User: The target is a chemokine interleukin-8-like domain-containing protein from Percomorphaceae: MKATVGLLLLLLTVYCWAAGRKSVTPGECCFHFFTGRIPVNNIVSVTKTHSDCLEKGFVVHTAKGKRFCVGHSVTWAQDAFNKEQNSD

The starting antibody Fv, numbered sequentially along its heavy (H:) and light (L:) chains, is: VH: EVQLVESGGGVVQPGRSLRLSCAASGFTFSYFNMHWVRQAPGKGPEWVAVIWSDGSRTHSADSVKGRFTISRDNSFNTLYLQMNSLGPEDTAVYYCARGSGVIDSSLYDAFLDFWGQGTLVTVSS VL: QSVLTQPPSVSGAPGQRVTISCTGSSSNIGAGYHVHWYQQLPGRAPKLLIFDDDFWQSGVPDRFSGSKSGTSASLAITGLQTEDEAYYYCQSSDGSTGELVFGGGTKVTVL

A model of the two together, with the target as the first chain:
Amino acid sequence: MKATVGLLLLLLTVYCWAAGRKSVTPGECCFHFFTGRIPVNNIVSVTKTHSDCLEKGFVVHTAKGKRFCVGHSVTWAQDAFNKEQNSD
Amino acid sequence: EVQLVESGGGVVQPGRSLRLSCAASGFTFSYFNMHWVRQAPGKGPEWVAVIWSDGSRTHSADSVKGRFTISRDNSFNTLYLQMNSLGPEDTAVYYCARGSGVIDSSLYDAFLDFWGQGTLVTVSS
Amino acid sequence: QSVLTQPPSVSGAPGQRVTISCTGSSSNIGAGYHVHWYQQLPGRAPKLLIFDDDFWQSGVPDRFSGSKSGTSASLAITGLQTEDEAYYYCQSSDGSTGELVFGGGTKVTVL
């Protein structure tokens, strides 16, 4: 059990290193951006992409279980992000 | 600007083969699953096949399985459909379509956010 | 035979509301798969209008709206305009076949 987990972690580390810069951990990056509109009542959470990402934006998690990358300049996403920060 | 341009359609006799191409531009082709969809005259669209963004997997409709092969070349931003053993039931406009470009895109819940202009395939004796 | 059932046509006067139904089964819409809607103008390719039941593609005005319940979905067009005259297709996924499935289309006529 413990040896199997150790091998899996090693394989994942080697895979990430070999695959190059397509994915940046620990935060999520966006590589293409959604341009449609999502009903406000369907938005569960809005988070910013990691500060180290090449392109800045939002990750919008919906009540339908999907996640969308939205550009940092998109006003409805900015508004949703700001409301979430202020809602507690 | 996203563009998808199909080519290779034409008139062929039953039993023959045809290869369709779709040139993609205006987006990073290798990030998207790609589909072929066909539309017979006067009818609604019919899904034909999908290929994963990295080309590692494909899935085809039962109506074309074993006869049609979807493929892609990410170096040249091109999608292909090899169509063998064509019959009259294959007469349609064939569209190249881009699968939904979201983080958690699933084959089994996909929508097609951009379609090409289509290329006509006519199978007649 | 299309997997999803749509009425062949609906009509309305300018400014009115029309709705288009899309009926599936327990293996597609009834299994919880989302419904997407496409507009096809004469001689053109289909264009995505509504996705994931009620989300809008870029550039789609608010007078188009989608909904889903049970094994059926609906597209509503309010404030009907002459440029809305087109064919409309619903699409979902089918868990039993692993395929994308379409409706046969509905012609919207503006009187």
């Amino acid at each position: 059990m413990k040896a199997t987990v150790g091998l899996l972690l090693l394989l994942l580390t080697v895979y990430c290193w070999a695959a190059g810069r397509k994915s940046v951990t620990p935060g999520e990056c966006c590589f293409h951006f959604f341009t449609g509109r999502i009903p406000v009542n369907n938005i569960v959470s809005v988070t910013k992409t990691h500060s180290d990402c090449l392109e800045k934006g939002f990750v919008v998690h919906t009540a339908k279980g999907k996640r969308f990358c939205v550009g940092h300049s998109v006003t409805w996403a900015q508004d949703a992000f700001n409301k979430e920060q202020n809602s507690d | 600007e996203v563009q998808l341009v199909e080519s290779g359609g034409g008139v062929v006799q039953p039993g023959r083969s045809l290869r369709l191409s779709c040139a993609a531009s205006g987006f990073t082709f290798s990030y998207f699953n790609m589909h072929w969809v066909r539309q017979a005259p006067g009818k609604g669209p019919e899904w034909v096949a999908v290929i994963w963004s990295d080309g590692s997997r494909t899935h085809s409709a039962d109506s074309v399985k074993g006869r049609f092969t979807i493929s892609r070349d990410n170096s040249f931003n091109t999608l292909y459909l090899q169509m063998n053993s064509l019959g009259p039931e294959d007469t349609a406009v064939y569209y190249c379509a881009r699968g939904s470009g979201v983080i958690d895109s699933s084959l089994y819940d996909a929508f097609l956010d951009f379609w090409g202009q289509g290329t006509l395939v006519t199978v007649s004796s | 035979q299309s997997v999803l059932t749509q009425p062949p046509s609906v009509s309305g006067a300018p400014g009115q509301r029309v709705t288009i139904s899309c009926t599936g089964s327990s293996s597609n819409i009834g299994a919880g798969y989302h419904v997407h809607w496409y507009q096809q103008l004469p001689g053109r390719a289909p264009k995505l209008l509504i996705f994931d039941d009620d989300f809008w593609q870029s550039g789609v005005p608010d007078r188009f709206s989608g909904s889903k319940s049970g094994t059926s979905a609906s597209l509503a067009i309010t404030g009907l305009q002459t440029e809305d005259e087109a064919y409309y297709y619903c699409q979902s996924s089918d868990g039993s076949t692993g395929e994308l499935v379409f409706g046969g289309g509905t012609k919207v006529t503006v009187l």

Model: None of these binders has been made or assayed, so every structure and outcome is a prediction.

User: What does H:V102L in CDR-H3 do in the first round?

Model: H:Val102 rests against target Phe68. Leucine ranks about the same, so the starting design remains the reference. The variant has no reliable pose to explain why.

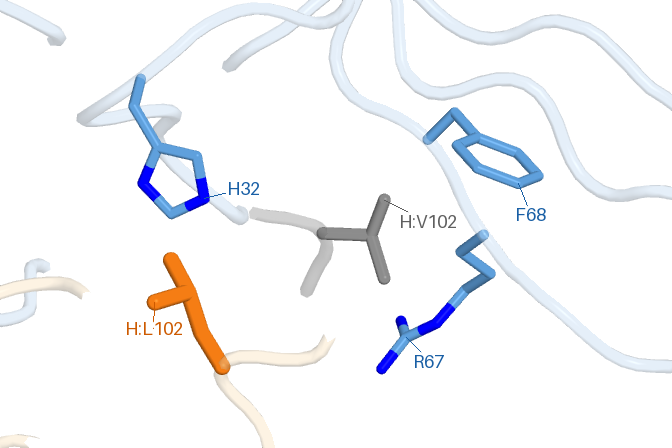
H:V102L overlaid on the reference pose near target His32, Arg67 and Phe68, with the old side chain gray, the new orange and target residues blue. Each close-up shows one of several predicted models, with close polar atoms joined by dashes; some don't hold up in repeat predictions, and the text doesn't count them.

User: What about H:Y31F, H:F32M and L:F55Q?

Model: In CDR-H1, H:Tyr31 touches target Phe31 and H:Phe32 touches target His32. In CDR-L2, L:Phe55 meets target Ile38, Pro39, Asn42, Thr62, Lys64 and Phe68. The combination ranks worse. Its placement is uncertain, and no single edit can be blamed.

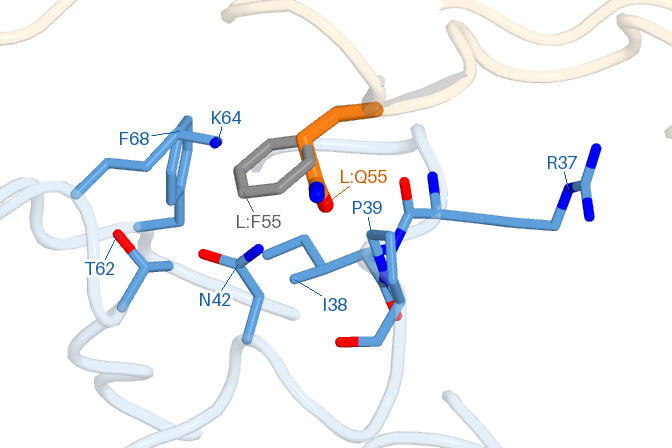
L:F55Q overlaid on the reference pose, with target Ile38, Pro39 and Phe68.

User: And H:D104A, L:D53Y and L:W56H?

Model: H:Asp104 and L:Asp53 form salt bridges with target Arg67 and Lys64, respectively. L:Trp56 lies against target Arg37 and Pro39, sharing a backbone hydrogen bond with the arginine. These edits are predicted to impair binding. The new contacts are unclear, but removing two acids that face positive charges probably contributes.

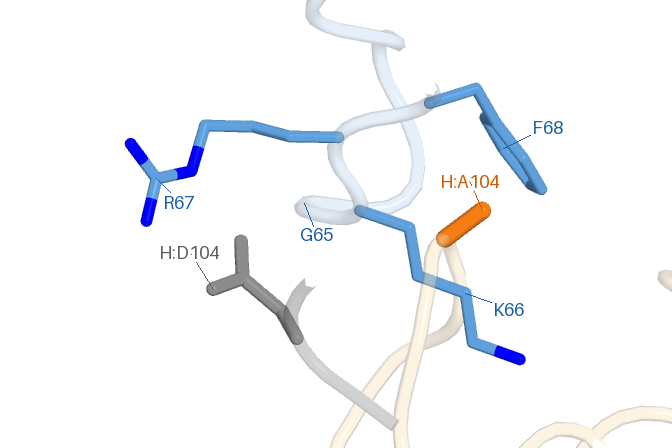
H:D104A superimposed on the reference pose beside target Lys66 and Arg67.

User: How do H:L112I, L:Q57A and L:S58G fare?

Model: H:Leu112 has no persistent target contact, L:Gln57 grazes target Thr35 and Gly36, and L:Ser58 leans on that threonine. This design ranks better and becomes the reference. H:Ile112 still makes no steady contact, while L:Ala57 and L:Gly58 only skim the target loop. The pose shifts, and L:Asp52 gains a backbone hydrogen bond to target Lys64. Smaller side chains may let CDR-L2 settle more comfortably.

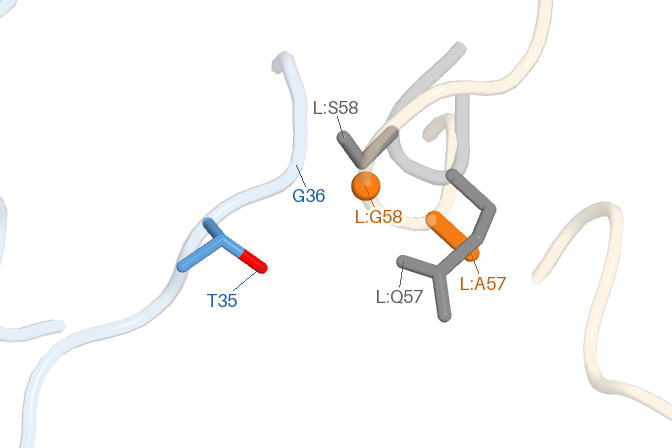
L:S58G and L:Q57A beside target Thr35 and Gly36.

User: What happens with H:S100A, H:L107Y and L:G58S?

Model: Neither CDR-H3 residue contacts the target consistently, and L:Gly58 brushes target Thr35 and Gly36. The set is predicted to destabilize the complex. No dependable pose emerges; restoring serine may undo part of the previous gain, though the other edits could also matter.

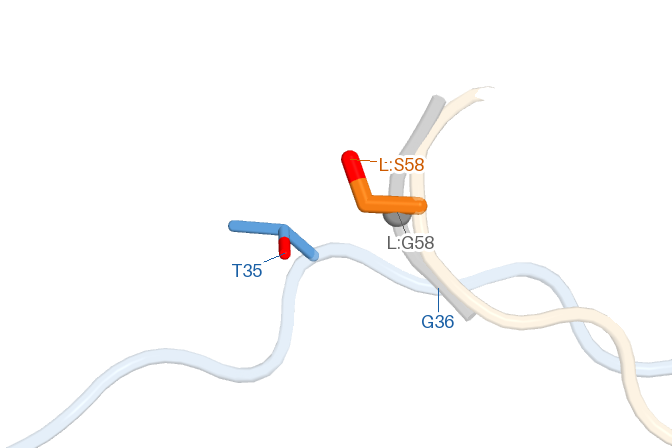
L:G58S next to target Thr35 and Gly36.

User: What about H:Y31I with L:W56V?

Model: H:Tyr31 contacts target Phe31, and L:Trp56 covers target Arg37 and Pro39. The pair ranks far worse. The geometry is uncertain, but small branched side chains probably cannot replace the broad aromatic surface at one or both sites.

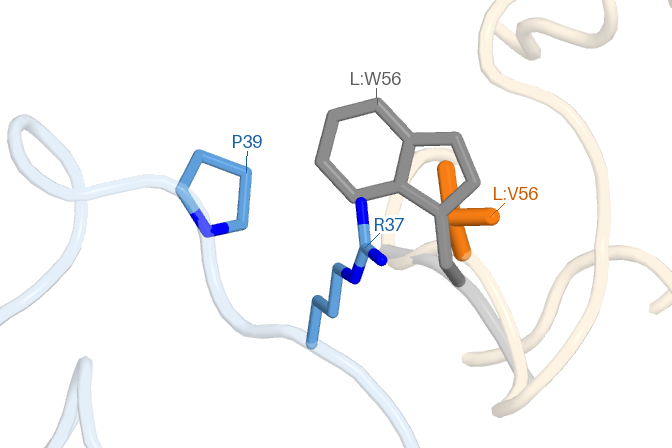
L:W56V with target Arg37 and Pro39.

User: And H:D104F with L:G58Y?

Model: H:Asp104 pairs with target Arg67, while L:Gly58 sits at the edge of target Thr35 and Gly36. Together the edits are predicted to impair binding severely. Without a trustworthy pose, both the missing charge and crowding by tyrosine remain plausible causes.

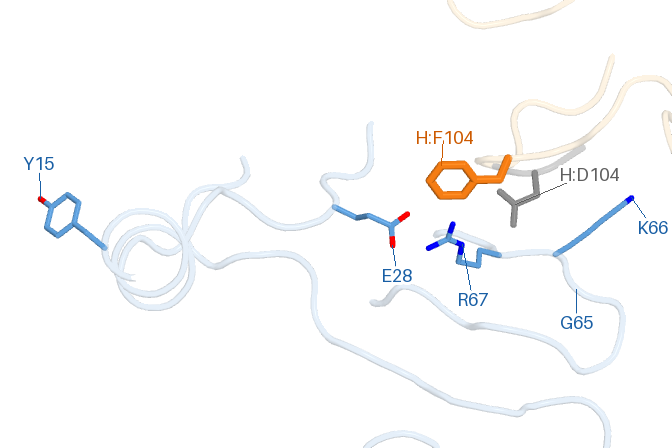
H:D104F near target Glu28, Lys66 and Arg67.

User: What does a round of H:S30N, L:D52S and L:F55L give?

Model: H:Ser30 has no stable contact. L:Asp52 forms a salt bridge with target Lys66 and a backbone hydrogen bond to target Lys64, and L:Phe55 occupies the patch around target Pro39. The result ranks far worse. It cannot be placed reliably; the lost acid is a likely contributor, but is not tested alone.

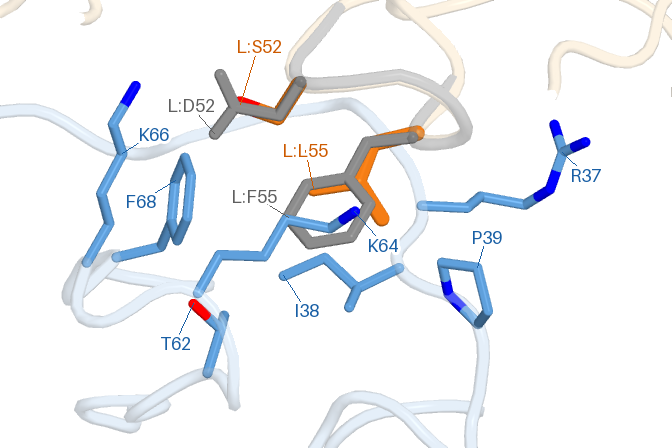
L:F55L and L:D52S overlaid on the reference pose, with target Pro39, Lys64 and Lys66.

User: How about H:S105D and L:Y33L?

Model: Neither H:Ser105 in CDR-H3 nor L:Tyr33 in CDR-L1 steadily touches the target. The variant ranks far better and is the new reference. Neither replacement makes steady contact either, but H:Tyr31 gains target His32, H:Ile103 gains target Val59, and H:Asp109 makes a backbone hydrogen bond to target Lys66. L:Phe55 loses target Phe68. The effect seems indirect, perhaps through loop shape or extra negative charge near a basic surface.

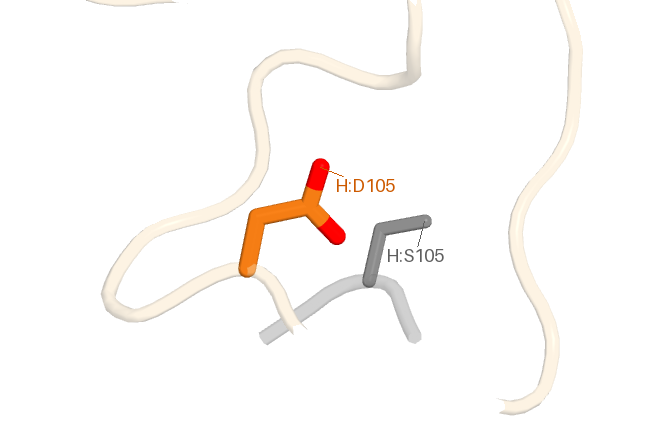
H:S105D, with no target residue near enough to draw.

User: What do H:F32V and H:D109R do?

Model: H:Phe32 touches target His32, and H:Asp109 holds target Lys66 through packing, a salt bridge and its backbone bond. The edits are predicted to destabilize the complex greatly. H:Val32 keeps the histidine contact, which H:Arg98 gains and H:Tyr31 loses. H:Arg109 adds a hydrogen bond to the backbone of target Gly65 but forfeits the salt bridge. A positive charge beside the lysine probably outweighs that addition.

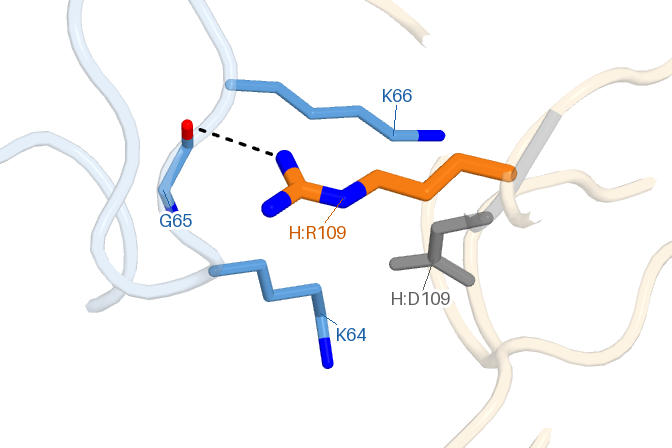
H:D109R with target Lys64, Gly65 and Lys66.

User: And H:G101Q?

Model: H:Gly101 in CDR-H3 lightly brushes target His32 and Phe34. Glutamine ranks worse. It finds no lasting partner, and the pose shifts: H:Ile103 loses target Val59, while L:Asp52 settles against target Lys64. The loop may need glycine's small size or flexibility.

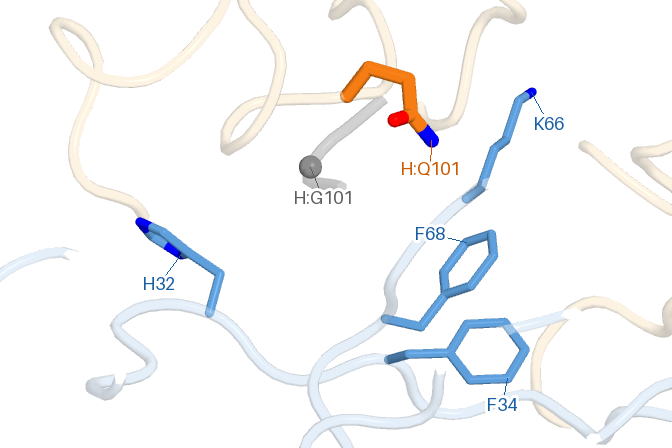
H:G101Q near target His32, Phe34, Lys66 and Phe68.

User: What about L:D53R?

Model: L:Asp53 forms a salt bridge with target Lys64. This edit alone is predicted to impair binding sharply. No credible pose results, but arginine would be expected to repel the lysine that aspartate attracts.

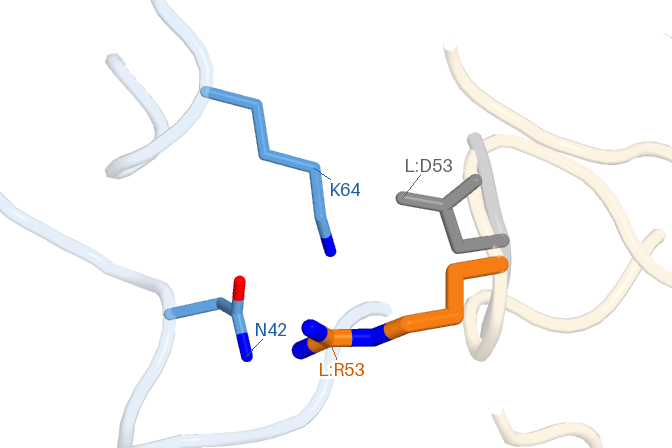
L:D53R beside target Asn42 and Lys64.

User: How does L:W56R fare?

Model: L:Trp56 lies over target Arg37 and Pro39, with a backbone bond to the former. The variant ranks far worse. Its contacts are unresolved, but since designs with histidine or valine here also lose ground, the large indole ring probably matters.

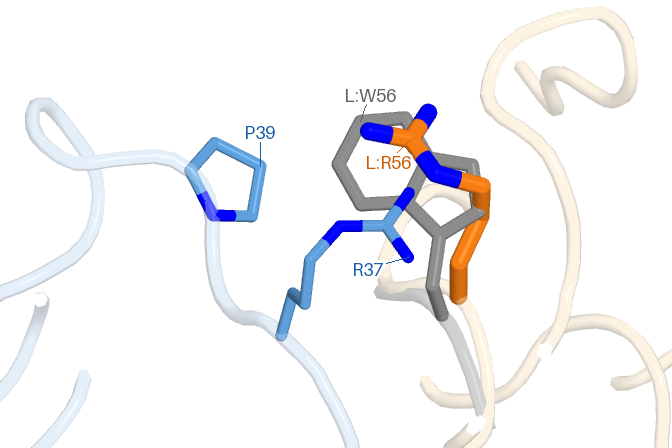
L:W56R superimposed on the reference pose, with target Arg37 and Pro39.

User: What comes of H:F32S, H:I103W and L:G58H?

Model: H:Phe32 meets target His32, and L:Gly58 skims target Thr35 and Gly36. H:Ile103 nestles against target strand residues Val59, Arg67 and Cys69, pairing backbones with the arginine. This set ranks far worse.

H:Trp103 additionally reaches target Glu28, Cys29 and Cys30, and H:His58 hydrogen-bonds to the backbone of target Thr35. H:Arg98 and H:Asp113 gain target His32, and H:Phe111 gains target Phe68. However, the backbone pairing disappears, as does the L:Asp52 bond to target Lys64, and CDR-H1 largely releases target His32. Those losses may outweigh the added contacts.

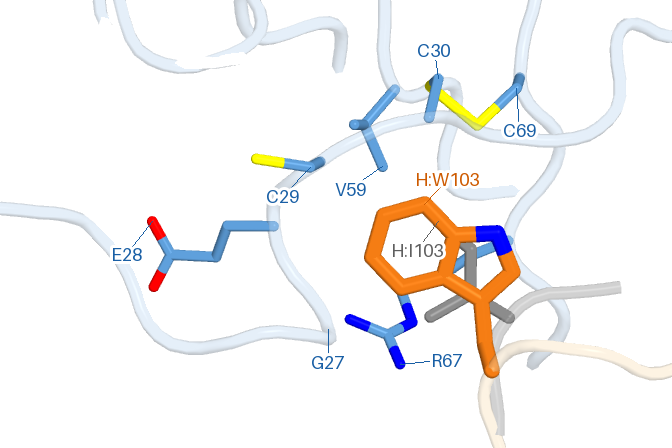
H:I103W among target Glu28, Cys29, Cys30, Val59, Arg67 and Cys69.

User: And L:F55G?

Model: L:Phe55 contacts target Ile38, Pro39, Asn42, Thr62 and Lys64. Glycine is predicted to improve binding and joins the reference. It only grazes target Arg37 and Pro39, but L:Phe51 now reaches target Ile38, L:Asp54 target Pro39, and H:Phe111 target Phe68. The H:Asp109 salt bridge and a backbone bond from L:Val60 to target Arg37 are lost. Removing the side chain may let neighbors approach in a way that glutamine or leucine would not.

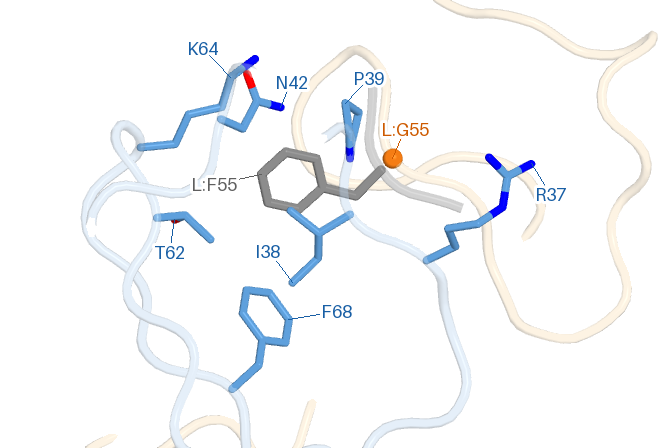
L:F55G with target Arg37, Ile38, Pro39 and Phe68.

User: Which design is best overall?

Model: The one carrying H:S105D, H:L112I, L:Y33L, L:F55G, L:Q57A and L:S58G ranks far better than the start, with a moderately confident predicted interface: VH: EVQLVESGGGVVQPGRSLRLSCAASGFTFSYFNMHWVRQAPGKGPEWVAVIWSDGSRTHSADSVKGRFTISRDNSFNTLYLQMNSLGPEDTAVYYCARGSGVIDDSLYDAFIDFWGQGTLVTVSS VL: QSVLTQPPSVSGAPGQRVTISCTGSSSNIGAGLHVHWYQQLPGRAPKLLIFDDDGWAGGVPDRFSGSKSGTSASLAITGLQTEDEAYYYCQSSDGSTGELVFGGGTKVTVL

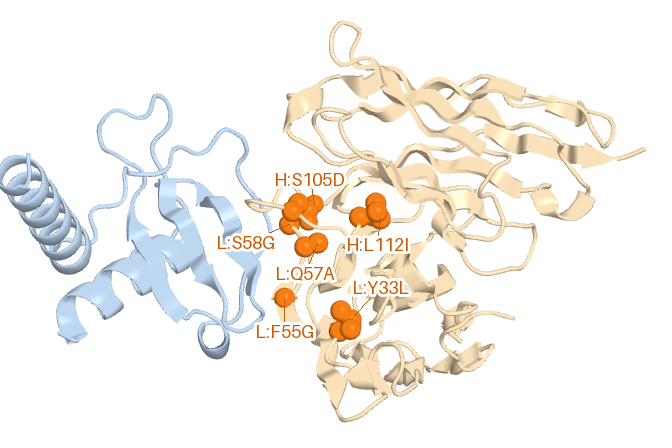
The final complex, with the target pale blue, the binder pale orange and changed side chains as orange spheres.

User: What does this target want from a binder?

Model: The predictions favor acids facing its basic residues: L:Asp52 at target Lys66, L:Asp53 and L:Asp54 at target Lys64, H:Asp104 at target Arg67, and L:Asp62 at target Arg37.

They also favor tryptophan at L:56 and isoleucine at H:103, each combining packing with backbone pairing. Aromatics complete the interface, with H:Tyr31 and H:Phe32 on target Phe31 and His32, and L:Phe51 and H:Phe111 on target Phe34 and Phe68. Glycine suits H:101, L:55 and possibly L:58.

Single edits argue against arginine at L:53 or L:56 and glutamine at H:101. Combined edits suggest, less directly, avoiding the loss of interface acids, including H:Asp109, and bulk that costs backbone hydrogen bonds.